User: A phenylalanine on a strand, with helices and loops nearby, is the landmark of this site on a PTS EIIB type-1 domain-containing protein from Actinomycetes. The binder is a nanobody.

Target: MSQAETILNALGGWDNITDLQHCITRIRVDFKDDSKIDEAALREAGAFGVVVVGSHAQIVMGPQAEEIAEEISSLK

Starting nanobody: EVQLVESGGGVVQPGGSLRLSCAASGFTVSYTNMYWYRQAAGIERELIASIVGPNLTNYVDSVKGRFTISRDNSENTMYLQMNSLRAEDTGLYYCTAMIRLDDDPYSLDFAFYWGQGTLVTVSS

In silico complex, binder last:
Amino acid sequence: MSQAETILNALGGWDNITDLQHCITRIRVDFKDDSKIDEAALREAGAFGVVVVGSHAQIVMGPQAEEIAEEISSLK
Amino acid sequence: EVQLVESGGGVVQPGGSLRLSCAASGFTVSYTNMYWYRQAAGIERELIASIVGPNLTNYVDSVKGRFTISRDNSENTMYLQMNSLRAEDTGLYYCTAMIRLDDDPYSLDFAFYWGQGTLVTVSS
């Protein structure tokens, strides 16, 4: 399973995601159900850090954040 | 003190192989997000390979199938095995690590630490 697939699963899949964006080192996600966000799985998938506030998460992935976000979007 | 020291560069003919090492001190390479960049003359450094989390790897298309990134936790060293080298692989190769600035594992405060680079020349 690819890194992008692992991260997508840790976010509860596209059924849970309402928006996905990125900046230089971060993936930014809006979602429906925070109980489907598996922070431990995100860290195992290489997340340097994860912040969840309400229905929004920021996932610090490092310099490949754009590549990973594009791969996740392609799995929609 | 965080330090990264690259080694293993040299001159090699096209089609040849080299193994680069990145010896780390001041942190453990296990579970540390680490990367290889390269810089050809006159252009910006480009990210070419990453190893993140326990052992998840990614590569840019130009090196996929030819380069392999790995870590040896017992030697606290990251490696880049470079096979089927081409002239366009010539450049200065840097390792880097994304290091937390405090003791809180949930902090988002980090810096990238860089080695001084090791030169790879691929010429006939």
């Amino acid at each position: 399973m690819s890194q992008a697939e692992t991260i997508l699963n840790a976010l509860g899949g596209w059924d849970n995601i309402t928006d996905l964006q990125h900046c230089i080192t971060r993936i930014r996600v809006d979602f429906k159900d925070d109980s489907k966000i598996d922070e431990a799985a995100l860290r195992e998938a290489g997340a340097f850090g994860v912040v969840v506030v309400g229905s929004h998460a920021q996932i610090v992935m490092g310099p490949q954040a754009e590549e990973i976000a594009e791969e996740i979007s392609s799995l929609k | 003190e965080v330090q990264l020291v690259e080694s293993g560069g040299g001159v090699v003919q096209p089609g040849g192989s080299l193994r680069l090492s990145c010896a780390a001190s001041g942190f453990t390479v296990s579970y540390t997000n680490m990367y290889w960049y390269r810089q050809a003359a006159g252009i910006e450094r480009e990210l070419i390979a990453s190893i993140v989390g326990p052992n998840l790897t990614n590569y840019v298309d130009s090196v996929k199938g030819r380069f392999t990134i790995s870590r040896d936790n017992s030697e606290n060293t990251m490696y880049l095995q470079m096979n089927s080298l081409r002239a366009e692989d010539t450049g200065l190769y840097y390792c880097t690590a994304m290091i937390r600035l405090d003791d809180d594992p949930y902090s988002l405060d980090f810096a990238f630490y860089w080695g001084q680079g090791t030169l790879v020349t691929v010429s006939s």

Reply: Every structure and binding effect here is a computed estimate that experiments would have to confirm. Numbering is sequential along each chain, not by an antibody scheme. Each step makes replacements in the parent, the best nanobody so far.

User: Is Leu56Ile something I'd regret ordering?

Reply: No, predicted binding improves, so it becomes the parent. The starting nanobody has no reliable placement, whereas Ile56 in CDR2 rests against the target's helical Gln3 and Ala45. Its branched shape may fit better there.

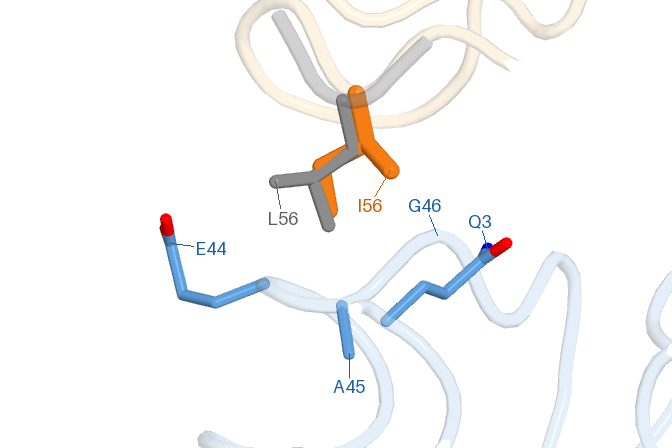
Leu56Ile near target Gln3 and Ala45, with the old side chain gray, the new one orange and target residues blue. Only one of the repeated predictions is pictured each time, with dashes for its possible hydrogen bonds; only those that persist from model to model count as bonds in the text.

User: Is Asn58Lys worth synthesizing for tighter binding?

Reply: Yes, it is predicted to bind better and carries forward. This CDR2 position trades a hydrogen bond to target Gln3 for a salt bridge with Glu71, while touching Gln3 and Gln64. Lysine's reach and charge plausibly suit that acidic helix. Binder Phe110 also gains contact with target Thr25.

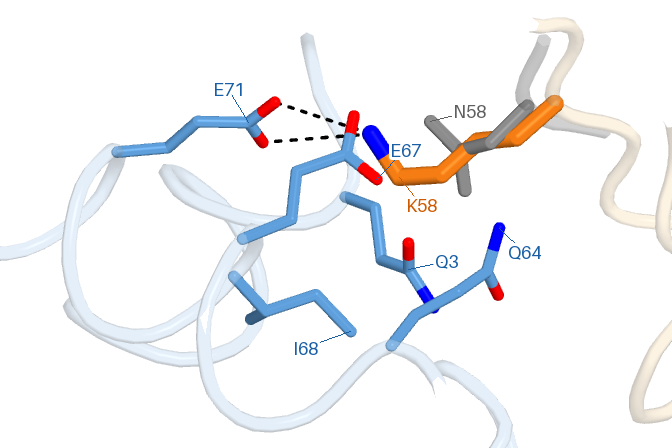
Asn58Lys beside target Gln3, Gln64 and Glu71.

User: Is Met98Glu an improvement or a regression?

Reply: A large predicted regression, so the parent stays. Met98 in CDR3 lies against target Phe48 and Gly62, and with glutamate the nanobody cannot be placed reliably. Burying a charge against that nonpolar patch is probably costly.

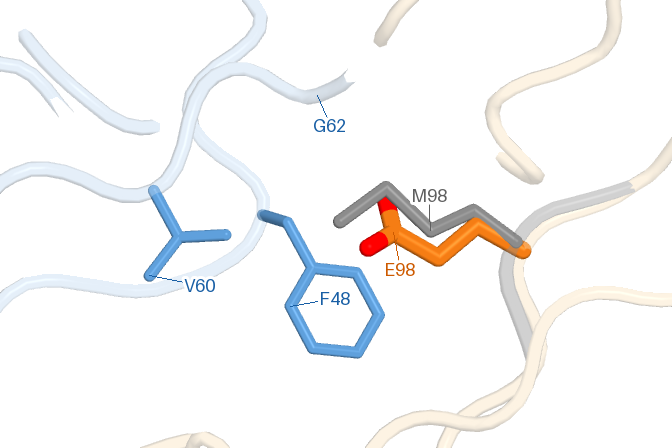
Met98Glu laid onto the parent's pose, near target Phe48, Val60 and Gly62.

User: Can Asn33Phe/Tyr35Phe be regarded as beneficial?

Reply: No, it is modelled as strongly detrimental. In CDR1, position 33 swaps a hydrogen bond to the target's Gly46 backbone for contact with Gly46, Ala47 and Phe48, while position 35 still meets target Pro63. Binder Val52 and Pro54 lose touch with target Gly46 and Glu44, respectively. This step alone cannot apportion the damage.

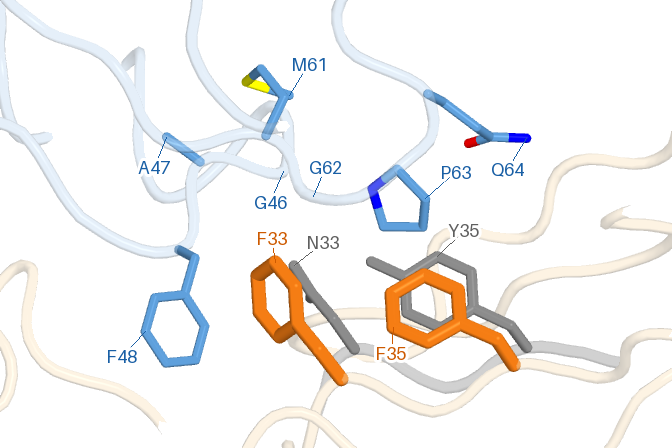
Asn33Phe/Tyr35Phe with target Gly46, Phe48 and Pro63.

User: Would I regret ordering Lys58Asn/Phe110Val?

Reply: Probably; predicted binding is far worse. No dependable complex emerges, whereas the parent has Lys58 paired with target Glu71 and CDR3's Phe110 against target Thr25 and Phe48. An earlier parent docks with Asn58, which implicates the smaller valine in the lost pose.

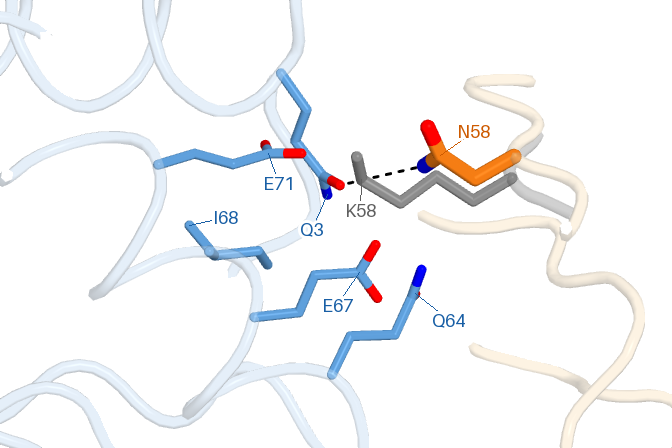
Lys58Asn near target Gln3, Gln64 and Glu71.

User: Is Ser50Thr/Arg100Met worth making?

Reply: No, it is expected to bind much worse. Thr50 in CDR2 keeps the hydrogen bond to target Gln64 and adds packing there. Met100 in CDR3 still touches target Phe48 and removes a like charge near Arg43, but loses arginine's hydrogen bond to the Phe48 backbone. That loss or threonine's extra bulk could be responsible.

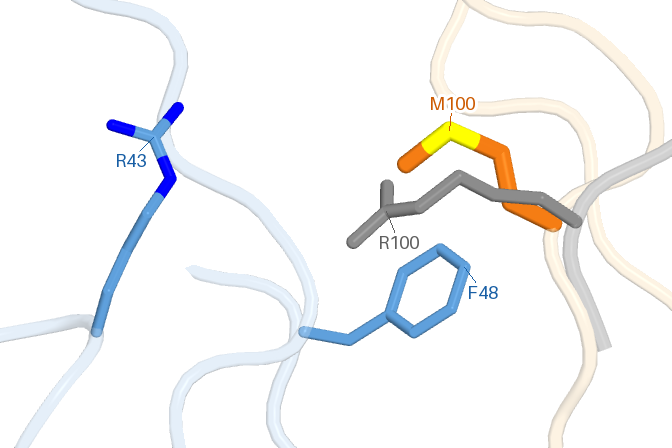
Arg100Met beside target Arg43 and Phe48.

User: Does Lys58Ser/Tyr106Phe improve on the parent or fall behind?

Reply: It falls behind in predicted binding. Ser58 only grazes target Gln64, giving up Gln3 and the Glu71 salt bridge. In CDR3, Tyr106 leans on target Arg43, while Phe106 finds no lasting partner. Either loss may matter.

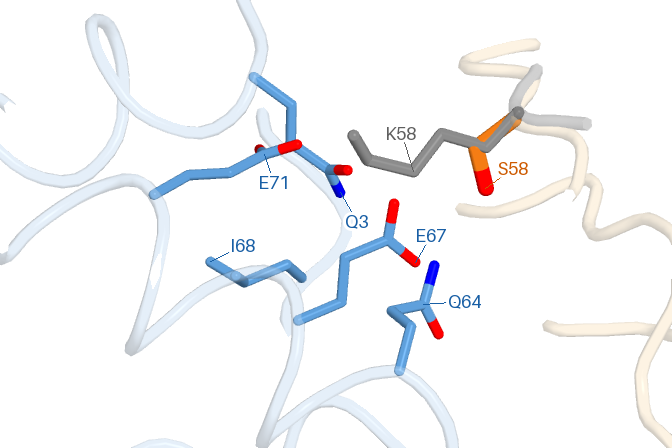
Lys58Ser with target Gln3, Gln64 and Glu71.

User: Does Ile56Ala/Leu108Ile benefit target engagement?

Reply: No, the computed effect is very harmful. Ala56 retains target Gln3 but no longer reaches Ala45. Ile108 in CDR3 touches target Gly49, Val51 and Val60, just as leucine does. Lost packing at binder position 56 is a plausible cause, but the replacements are not separated.

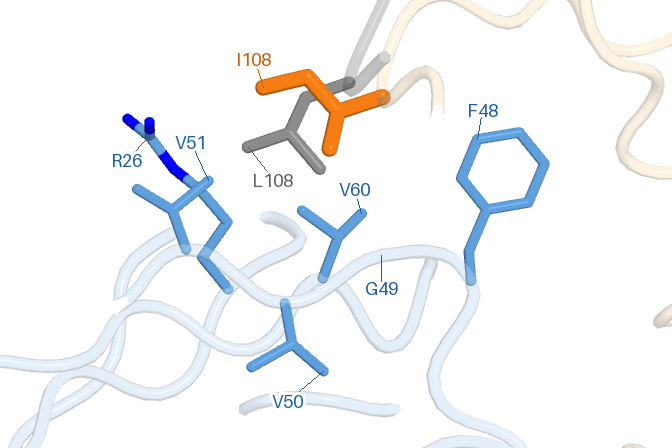
Leu108Ile near target Gly49, Val51 and Val60.

User: Is Phe110Ile an order I'd regret?

Reply: Probably; modelled binding drops sharply. The parent's ring sits against target Thr25 and Phe48, and isoleucine leaves no convincing pose. Hydrophobicity alone seems insufficient, and a broad aromatic face may be needed.

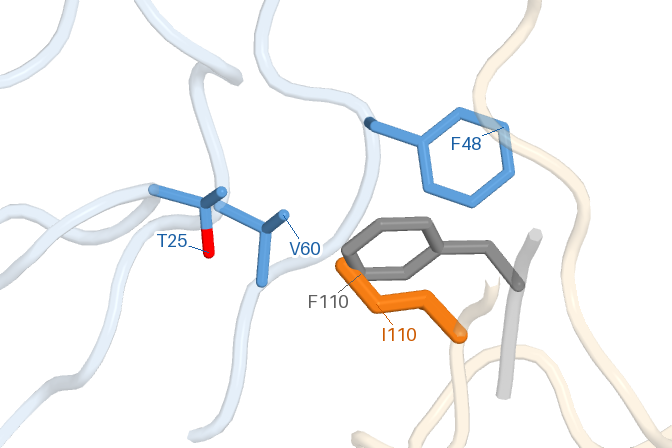
Phe110Ile beside target Thr25, Phe48 and Val60.

User: Does Asn33Phe alone merit synthesis?

Reply: No, it is predicted to bind worse. The ring touches target Gly46, Ala47 and Phe48 but cannot make asparagine's hydrogen bond to Gly46. Binder Val52 and Pro54 again lose their contacts, although Lys58 gains target Ile68. The added bulk may displace neighbouring CDR2.

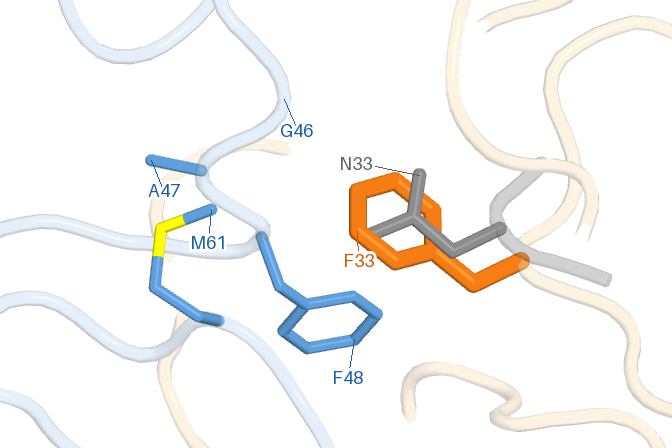
Asn33Phe with target Gly46, Ala47 and Phe48.

User: Is Leu108Phe a gain or a setback?

Reply: A predicted setback. Phenylalanine keeps leucine's contacts with target Gly49, Val51 and Val60 and adds Arg26, Val50 and Gln58. These contacts do not explain the decline; touching more residues need not mean fitting better.

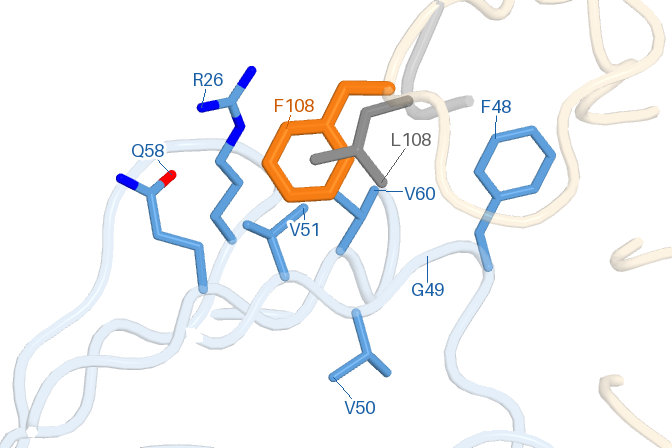
Leu108Phe near target Arg26, Val51, Gln58 and Val60.

User: Can Tyr35Phe alone be considered helpful?

Reply: No, it weakens computed binding. Both rings meet target Pro63, so the hydroxyl seems to contribute something the contacts do not reveal.

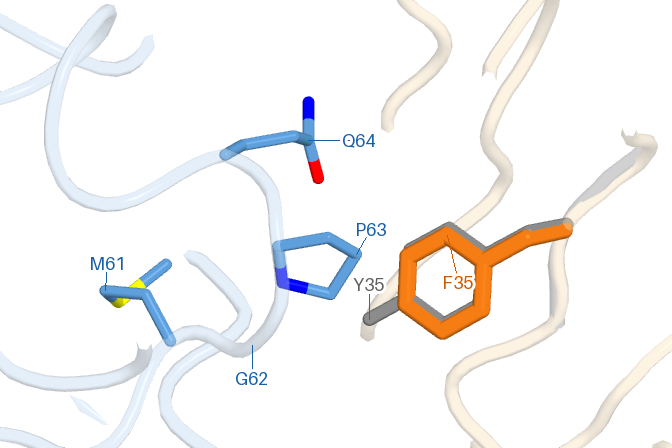
Tyr35Phe beside target Gly62, Pro63 and Gln64.

User: Would I be sorry to order Leu108Ile/Phe110Ile?

Reply: Probably; expected binding is much poorer. In the parent, these residues cover target Thr25, Phe48, Gly49, Val51 and Val60, but the variant has no trustworthy placement. Phe110Ile does that by itself, so this says little about binder Ile108.

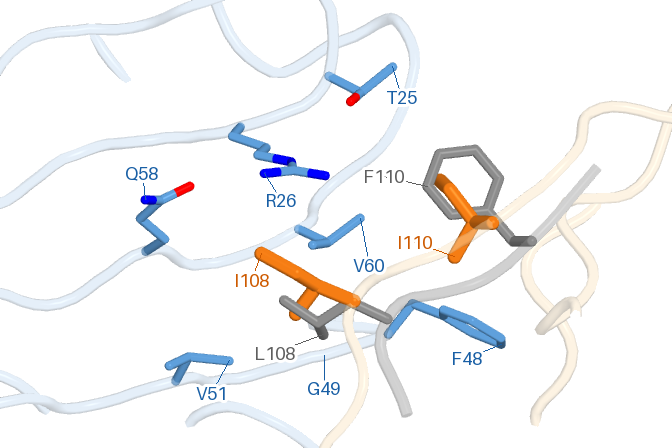
Leu108Ile/Phe110Ile with target Thr25, Phe48, Val51 and Val60.

User: Is Pro54Tyr/Phe112Tyr worth synthesizing?

Reply: Yes, predicted binding improves, and both replacements enter the parent. Tyr54 in CDR2 keeps contact with target Glu44 and adds a hydrogen bond between their backbones. Tyr112 in CDR3 stays against target Pro63, while binder Lys58 leaves target Gln64. Removing proline frees a backbone NH and relaxes the loop, which may allow the new bond, though either replacement could supply the gain.

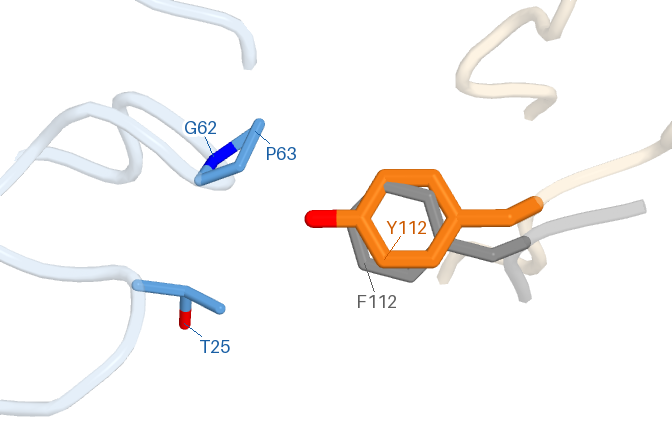
Phe112Tyr near target Thr25, Gly62 and Pro63.

User: Is Tyr54Ala/Leu108Tyr an improvement or a regression?

Reply: A predicted improvement, and it becomes the parent. Ala54 preserves the packing and backbone bond with target Glu44, suggesting neither needs a ring. Tyr108 keeps target Gly49 and Val51 and exchanges Val60 for Phe48, while binder Arg100 loses its hydrogen bond to the Phe48 backbone. Neither replacement can be credited alone.

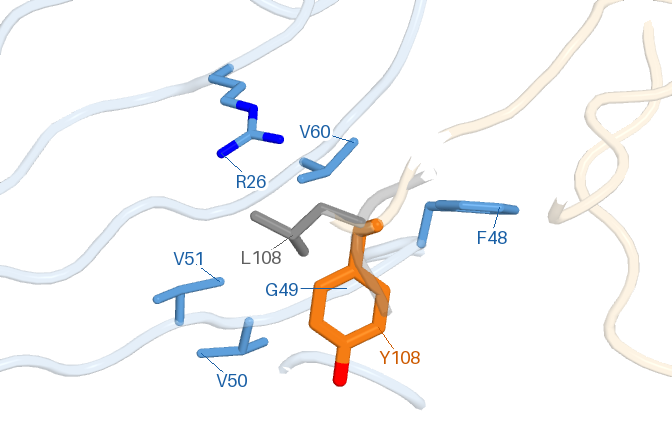
Leu108Tyr beside target Phe48, Gly49, Val51 and Val60.

User: Can Met98Phe be regarded as beneficial?

Reply: No, it is predicted to be highly detrimental, and the parent stays. Methionine nestles against target Phe48 and Gly62, whereas phenylalanine yields no settled pose. Since glutamate also fares badly, this spot probably needs a side chain that is both nonpolar and flexible.

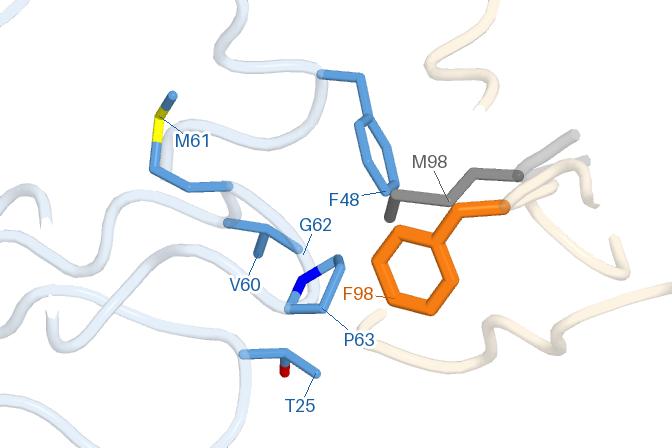
Met98Phe with target Phe48, Val60 and Gly62.

User: Which design is best overall?

Reply: The one carrying Pro54Ala/Leu56Ile/Asn58Lys/Leu108Tyr/Phe112Tyr relative to the start. It has a confidently modelled interface and far better predicted binding than the starting nanobody.

Final nanobody: EVQLVESGGGVVQPGGSLRLSCAASGFTVSYTNMYWYRQAAGIERELIASIVGANITKYVDSVKGRFTISRDNSENTMYLQMNSLRAEDTGLYYCTAMIRLDDDPYSYDFAYYWGQGTLVTVSS

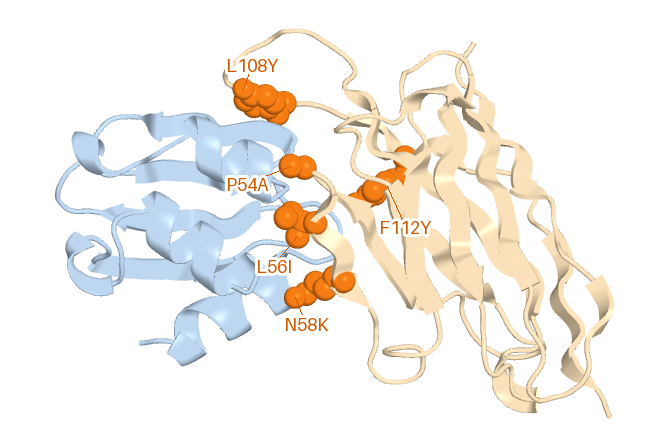
The whole final complex, with the target pale blue, the binder pale orange and side chains that differ from the start as orange spheres.

User: What does this target want from a binder?

Reply: The predictions favor nonpolar cover around target Phe48, from a flexible Met98 and an aromatic Phe110 on the binder, with Arg100 alongside. Binder Tyr108 joins them, though it is favored only in a pairing with Ala54. Target Pro63 is met by the binder's Tyr35 and Tyr112.

Around that core, they favor a branched Ile56 against target Gln3 and Ala45, and a long, positive Lys58 for target Glu71. The binder's small, polar Asn33 and Ser50 hydrogen-bond to target Gly46 and Gln64, and a non-proline residue at binder position 54 bonds to the target's Glu44 backbone.

In the binder, they argue against a negative charge or a rigid ring at 98, smaller aliphatic residues at 110, and phenylalanine at 33, 35 or 108, even where it touches more of the target.